# Mutations in a minibinder against a bacterial nucleotidyltransferase family protein

The target is a bacterial nucleotidyltransferase family protein.

Target sequence: MCLEKYTKIIEEMYNEQESESMDVKVANSGIRNIRMAAIINDYLQRISGSEIIVTGGLSIEFYTRGGYNTQDIDFITPAEKELAKVLEDLGFKKEAKYWIHEKLEIVLELVANIPFDGIYKEPLSYTTQDGFKINFSNVNDMLIDRIRGLLHWGYKDYGKWVLELLELHYEALDFDYLNEQLSDEEREILDQYIKIYDAKGASEYFNYSIKQKLDEKNILYSESDETEFSFLAFPLKNGAKTDIGPYFGLLLKPNLGILLYNEDDDTFERVESTILIHLIEKYGEPFATILKIIEEVSYND

Starting binder sequence: MKFDLDDLADGNLTEAEKFAKFMAFAAQRLEESGRDVMTFEEAREELRRFLREDTPAARRMRRFYGLE

This is the structural model for those sequences.
């Protein structure tokens, strides 16, 4: 019996939840939400022939691999009456506009009967570990939704999700569709975030190219992993002015610059690359080679 | 003597390794403050204060210098 199978899986999820520490329980809540959504979808399809589409925060969580916190499950389906029966049979109780599964702490809302006023891309189909299918709003439609939230509702943290969708799913984006659906103001926002995304990738490629050329020239450096930006420190050759260590560091993109330790006045000084000739004259090798590498990568035809 | 973090030293780190991490810290403080110049002693004092913090970043820095 299908209901008996669903109930068994729900009981298993509850038993797992009860054995988990709070941190693990929070980390697994998104997975349990998706598994429950798939059970509901399978049952609804059997009794009505209709399916559900998951949208909203749970779809973002799916596309960003759990980077989004625990959220209500937002459903889209035309089969509202049949959905109510499915949810009641699975242990949900209706409270105002929400359906609540108390044991699993799941909150669900039917937010629409038709996705995005009928203009949307094909939902993504996913099969859970239990073997049940669930549909998610297409990533293009989720990007549009987040841009609109950012622009029209002032949800400033939506910018983070726009960037994550660009980083993780850029190749799945249909820019002809996006341009057709977005207003001029919305397209300006998208273009702004694409520039940020491109600049991040260009910075990473620039920094990689610098390190590759340093390695090719056998120039030793220490890279810091503990700072908020990329920094390379260069030890001087034996026979340098002091025994202490490196006098020279390179801040990589996006903060491109040179850090000097000035032993004459005992200071750290951030300088711009525009004074490279004077630095070469003062310090010589390996500084001259390092500055040449920076110029080559910066020029990159 | 221009650099002295002996009270923070790990016997397994070279002076160059210790100084490189210190330079990276100084660079970070310059960027955060928008300043172009910082004295060695200013950077050293800021590092000592940072090393007393109860943050993941401070714990990682203490481990690097062998203080935990």
């Amino acid at each position: 019996m299908c209901l008996e199978k669903y109930t068994k899986i729900i009981e298993e999820m509850y038993n797992e939840q009860e054995s988990e520490s709070m941190d693990v329980k929070v980390a697994n809540s998104g997975i349990r939400n998706i598994r429950m959504a798939a059970i509901i979808n399978d049952y609804l399809q059997r009794i009505s022939g209709s399916e559900i589409i998951v949208t909203g925060g749970l779809s973002i969580e799916f596309y960003t691999r759990g980077g989004y916190n625990t959220q209500d499950i937002d459903f889209i389906t035309p089969a509202e009456k049949e959905l109510a029966k499915v949810l009641e049979d699975l242990g949900f109780k209706k409270e105002a506009k929400y359906w609540i599964h108390e044991k699993l702490e799941i909150v669900l809302e039917l937010v629409a009967n038709i996705p995005f006023d009928g203009i949307y891309k094909e939902p993504l189909s996913y099969t859970t570990q239990d073997g049940f299918k669930i549909n998610f709003s297409n990533v293009n439609d989720m990007l549009i939704d987040r841009i609109r939230g950012l622009l029209h509702w002032g949800y400033k943290d939506y910018g983070k999700w726009v960037l994550e969708l660009l980083e993780l799913h850029y190749e799945a984006l249909d820019f002809d569709y996006l341009n057709e659906q977005l207003s001029d103001e919305e397209r300006e926002i998208l273009d702004q975030y694409i520039k940020i995304y491109d600049a991040k990738g260009a910075s990473e490629y620039f920094n990689y190219s610098i390190k590759q050329k340093l390695d090719e020239k056998n120039i030793l450096y220490s890279e810091s992993d503990e700072t908020e930006f990329s920094f390379l420190a260069f030890p001087l050759k034996n026979g340098a002015k002091t025994d202490i260590g490196p006098y020279f560091g390179l801040l990589l993109k996006p903060n491109l610059g040179i850090l000097l330790y000035n032993e004459d006045d005992d200071t750290f000084e951030r300088v711009e690359s525009t004074i490279l000739i004077h630095l070469i004259e003062k310090y010589g090798e390996p500084f001259a080679t390092i500055l040449k590498i920076i110029e080559e990568v910066s020029y990159n035809d | 003597m221009k650099f002295d973090l002996d009270d923070l030293a790990d016997g397994n780190l070279t002076e160059a390794e210790k100084f490189a991490k210190f330079m990276a810290f100084a660079a970070q403080r310059l960027e955060e403050s928008g300043r172009d110049v910082m004295t060695f002693e200013e950077a050293r004092e800021e590092l000592r204060r940072f090393l007393r913090e109860d943050t993941p970043a401070a714990r990682r820095m203490r481990r690097f210098y062998g203080l935990e």

All structures and binding effects described here are computed predictions, not measurements.

1. The binder mutant V37K/M38I is predicted to bind more tightly than the starting design. Both positions lie in a binder strand that pairs with a target strand. K37 keeps the valine's packing against target T267 and E269 and adds a salt bridge to target D265. I38 retains the backbone hydrogen bond to target F268 and also packs against that residue. Either gain could outweigh the contacts lost by binder E31. The mutant becomes the parent.

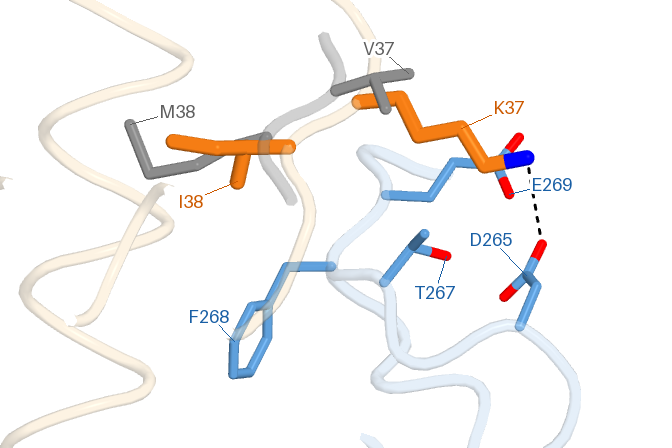
V37K and M38I near target D265, T267, F268 and E269, with old side chains in gray, new ones in orange and target residues in blue. Here and below, any dashes link polar atoms that lie close in one sampled model; the text counts only contacts that most of the models share.

2. F19G/F40Y is a much poorer predicted binder than the parent. In helix 1, F19 lies against target I244, Y247, Y261 and F268, whereas glycine only grazes I244. In helix 2, Y40 gains a hydrogen bond to target D243 and contact with I244 but loses Y261. Removing the ring at 19 from a largely aromatic patch is the likelier cause, although it is not tested alone. The parent is retained.

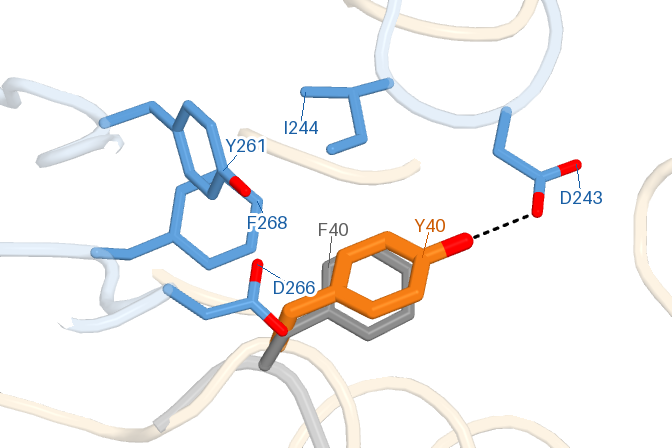
F40Y with target D243, I244, Y261, D266 and F268.

3. With M23F and A24G, both in helix 1, the binder is predicted to bind more weakly. F23 occupies much the same hydrophobic site as methionine, among target F231, Y247, F248, L259, L260 and F268, gaining G249 and losing Y261. G24 lacks the methyl group that rested on target F229 and F231, and glycine also tends to destabilize helices. This pair alone cannot show which mutation is responsible, and it is not carried forward.

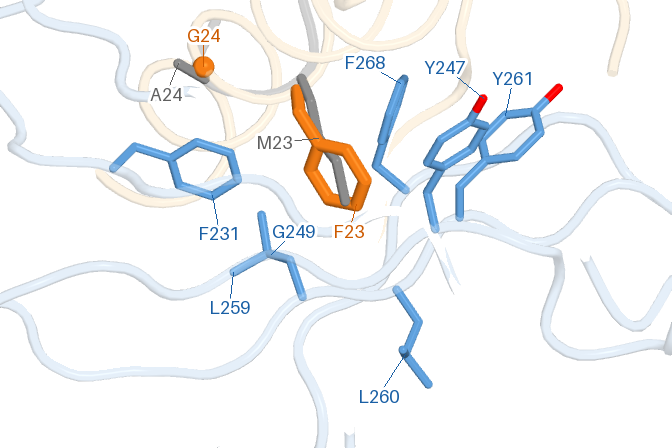
M23F and A24G with target F231, Y247, G249, L259, L260, Y261 and F268.

4. The combination L30I/D36Y is predicted to be harmful. In helix 1, I30 keeps the leucine's contact with target R270 but exchanges E269 for F268. In the following loop, Y36 preserves the backbone hydrogen bond to R270, packs against E269 and removes a negative charge near target E272. These contacts do not explain the decline, though β-branched isoleucine may suit the helix less well than leucine. The parent stands.

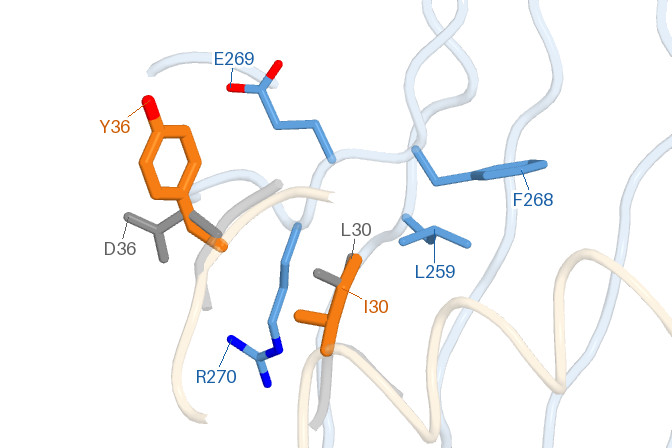
L30I and D36Y with target L259, F268, E269 and R270, the old binder being laid onto the new pose.

5. A24L/Q28A is far less likely to bind, by the model. In the parent, A24 sits against target F229 and F231, and Q28, a helical turn later, touches F229. The mutant has no reliable docked structure from which to read new contacts. Leucine may be too large for the space beside these rings, while alanine at 28 probably falls short of F229. Neither mutation is kept.

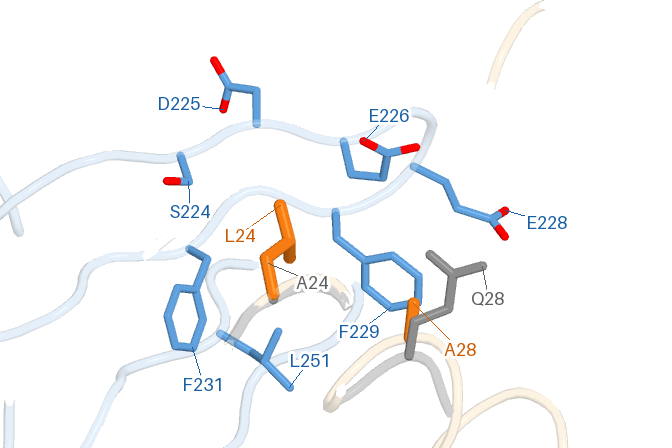
A24L and Q28A with target S224, D225, E226, E228, F229, F231 and L251.

6. Combining A24I with I38Y gives a much poorer predicted binder. The model again cannot place it on the target with confidence. Isoleucine adds bulk where A24 meets target F229 and F231, and tyrosine puts a large ring where I38 meets target F268. Crowding is plausible at either site, but the similar result with A24L suggests that position 24 has little spare room. The parent is unchanged.

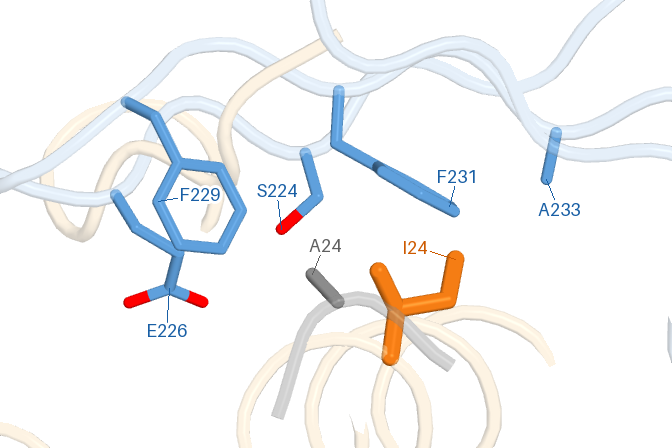
A24I laid onto the parent's pose, with target S224, E226, F229, F231 and A233.

7. The mutant I38M/Y65F is predicted to bind more weakly than the parent. Restoring methionine at 38 preserves both the backbone hydrogen bond and the packing with target F268. Position 65, in helix 3, has no persistent target contact as either residue. The interface therefore offers no clear explanation. Isoleucine may support the strand better, or the tyrosine hydroxyl may matter within the binder. I38 and Y65 remain.

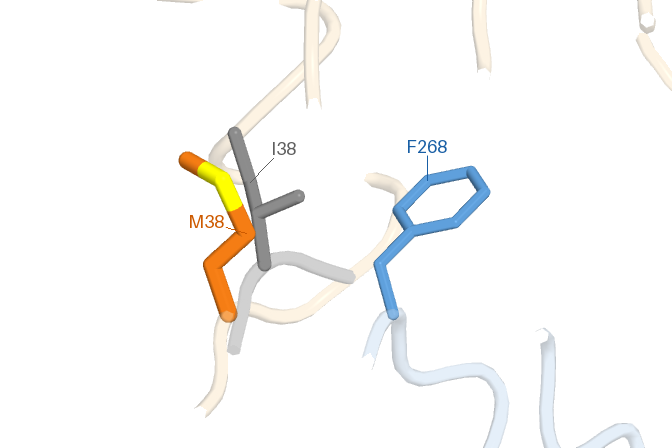
I38M beside target F268.

8. A16H together with M23F is predicted to be helpful. Near the start of helix 1, A16 only brushes target S222 and Y247. Histidine reaches further, packing against target I244 and Y247 and forming hydrogen bonds to Y247 and the backbone of D243. Its ring suits a site that offers both a surface to rest on and polar partners. F23 makes the same contacts as in mutant 3, which points to G24 as the liability there. H16 plausibly drives the gain here, but it is never tested without F23. This mutant is the new parent.

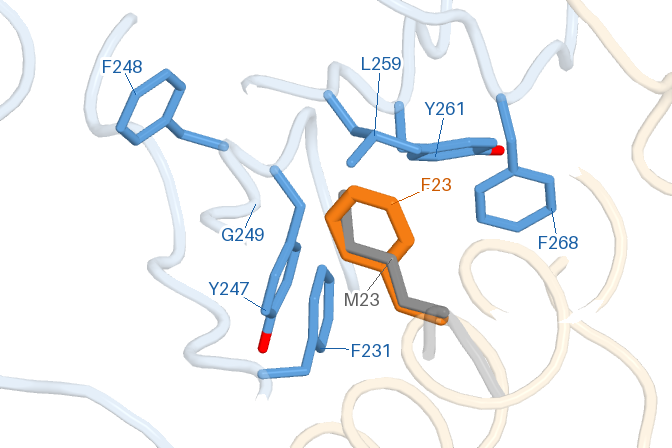
M23F among target F231, Y247, F248, G249, L259, Y261 and F268.

9. Adding A24G and Y65F to this parent makes it far less likely to bind, by the model. G24 all but loses the alanine's contact with target F231, and binder H16 no longer packs against target I244. Position 65 again makes no lasting contact. Each mutation has appeared in an earlier, weaker predicted binder, so both may contribute, with the missing methyl group at 24 the more direct explanation. Both are discarded.

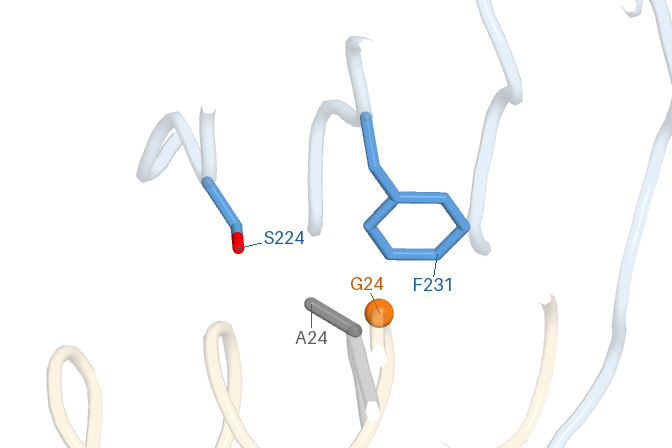
A24G with target S224 and F231.

10. L13A/F40A is a better predicted binder than the parent. Loop position 13 has no stable target contact before or after mutation. A40 gives up the phenylalanine's packing against target Y261 and F268 but keeps its contact and backbone hydrogen bond with D266. Binder I38 also loses its packing against F268. Meanwhile, binder K21, F25 and A27 gain contacts with target E226, T227 and L251, respectively. Helix 1 may settle more closely once the side chains are trimmed, though neither mutation can be credited alone. Both pass into the parent.

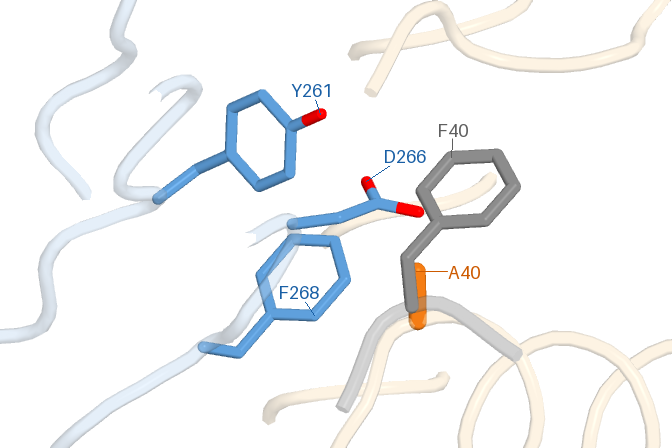
F40A with target Y261, D266 and F268.

11. The pair F19I/A43K is predicted to be very harmful. No dependable pose is obtained. In the parent, F19 spans target I244, Y247, Y261 and F268, and A43 in helix 2 sits against F268. Isoleucine is hydrophobic but probably cannot cover the same area as a flat ring, consistent with the F19G result. Lysine may also force a long, charged side chain into a tight, nonpolar site. The parent is retained.

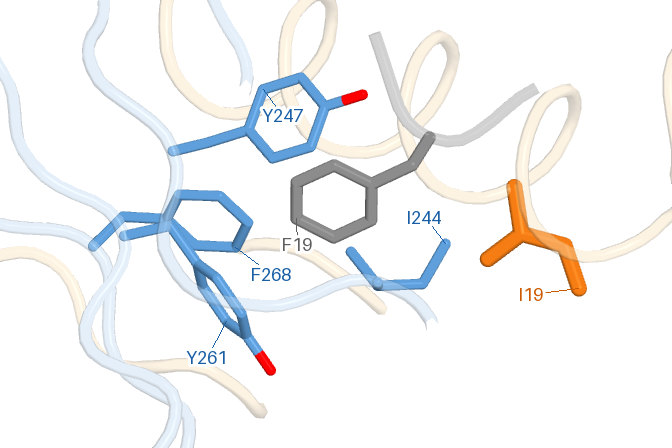
F19I laid onto the parent's pose, with target I244, Y247, Y261 and F268.

12. With the strand mutations I38V and T39K, the binder is predicted to bind much more weakly. The modelled complex is too uncertain to assign contacts. In the parent, I38 makes a backbone hydrogen bond to target F268, while T39 only skims target D266, T267 and F268. These light side-chain contacts do not account for so large an effect. The mutations may instead disturb the strand or its junction with helix 2. Neither is adopted.

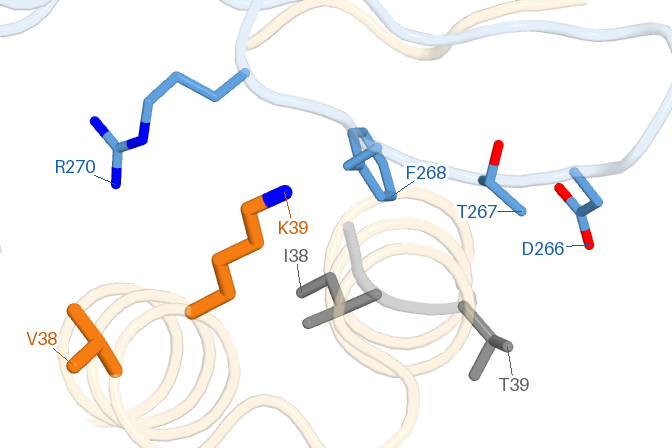
I38V and T39K laid onto the parent's pose, with target D266, T267, F268 and R270.

13. A26G/E31Q, in helix 1, is a poorer predicted binder. G26 nearly loses the alanine's contact with target F268. Q31 still packs against target F229 and L251, but the glutamate's salt bridge to R270 becomes a neutral hydrogen bond, and its hydrogen bond to N255 disappears. Lost charge pairing, lost packing and a more flexible helix could each contribute. The parent stays.

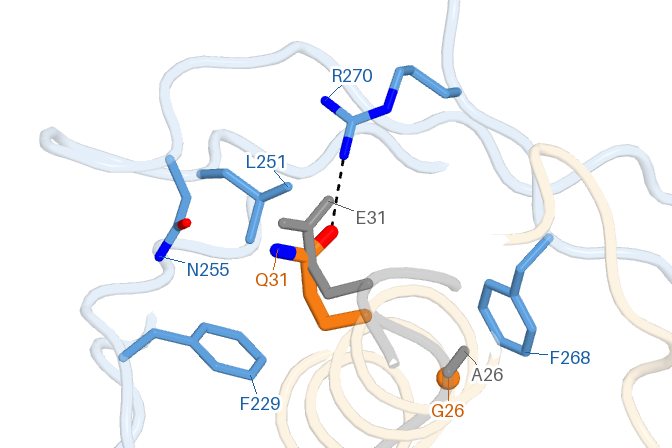
E31Q and A26G with target F229, L251, N255, F268 and R270.

14. By the model, K37E/M61Q is much less likely to bind. The charge reversal at 37 removes the salt bridge to target D265 and the packing against T267, and places a carboxylate near target E269. In helix 3, Q61 keeps the methionine's contact with target E226. Repulsion from the acidic target surface is thus the more probable cause, in keeping with the gain seen in mutant 1. The mutations are not kept.

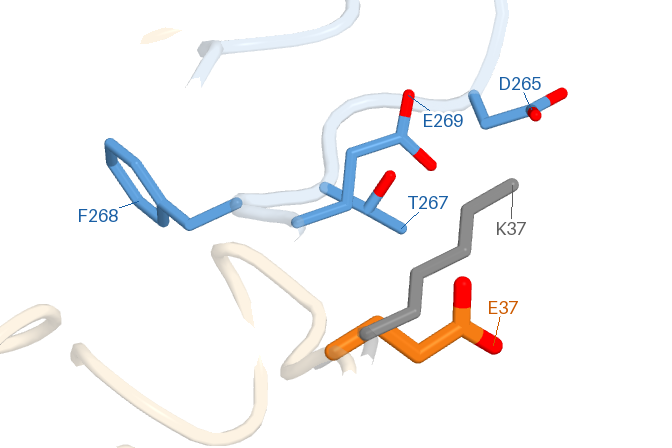
K37E with target D265, T267, F268 and E269.

The best design overall is mutant 10, which carries L13A, A16H, M23F, V37K, M38I and F40A. It is predicted to bind much more tightly than the starting design, and its interface is modelled with confidence.

Final binder sequence: MKFDLDDLADGNATEHEKFAKFFAFAAQRLEESGRDKITAEEAREELRRFLREDTPAARRMRRFYGLE

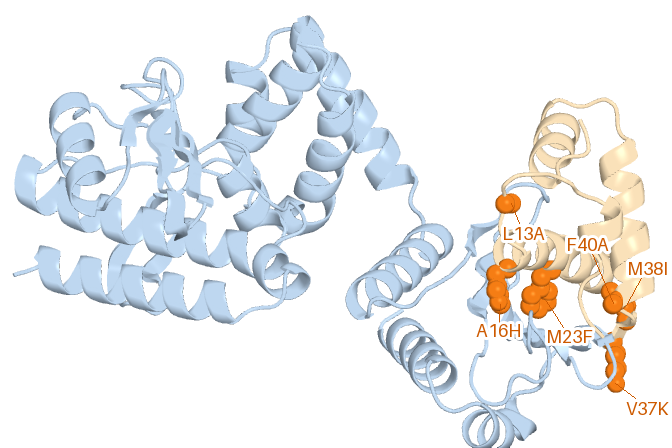
The final complex, with the target in pale blue, the binder in pale orange and side chains that differ from the start as orange spheres.

The predictions favor a binder that lays a helix across the target's hydrophobic sheet and pairs a short strand with its edge. Because mutations come in pairs, the preferences at individual positions are inferences. On the helix, the favored arrangement has an aromatic ring at 19 against target Y247, Y261 and F268, a large hydrophobic residue at 23, and histidine at 16 to hydrogen-bond with target D243 and Y247. Alanines at binder positions 24, 26 and 43 fit closely against target F231 or F268, and glutamate at 31 pairs with target R270.

Along the edge, the backbone of binder residues 36, 38 and 40 hydrogen-bonds to target R270, F268 and D266. The model prefers lysine at 37 beside the target's acidic D265 and E269, isoleucine at 38 and threonine at 39, while alanine suffices at 40. The predictions argue against removing the ring at 19, introducing glycine on the helix's binding face, adding bulk at 24 or 43, and placing a negative charge at 37.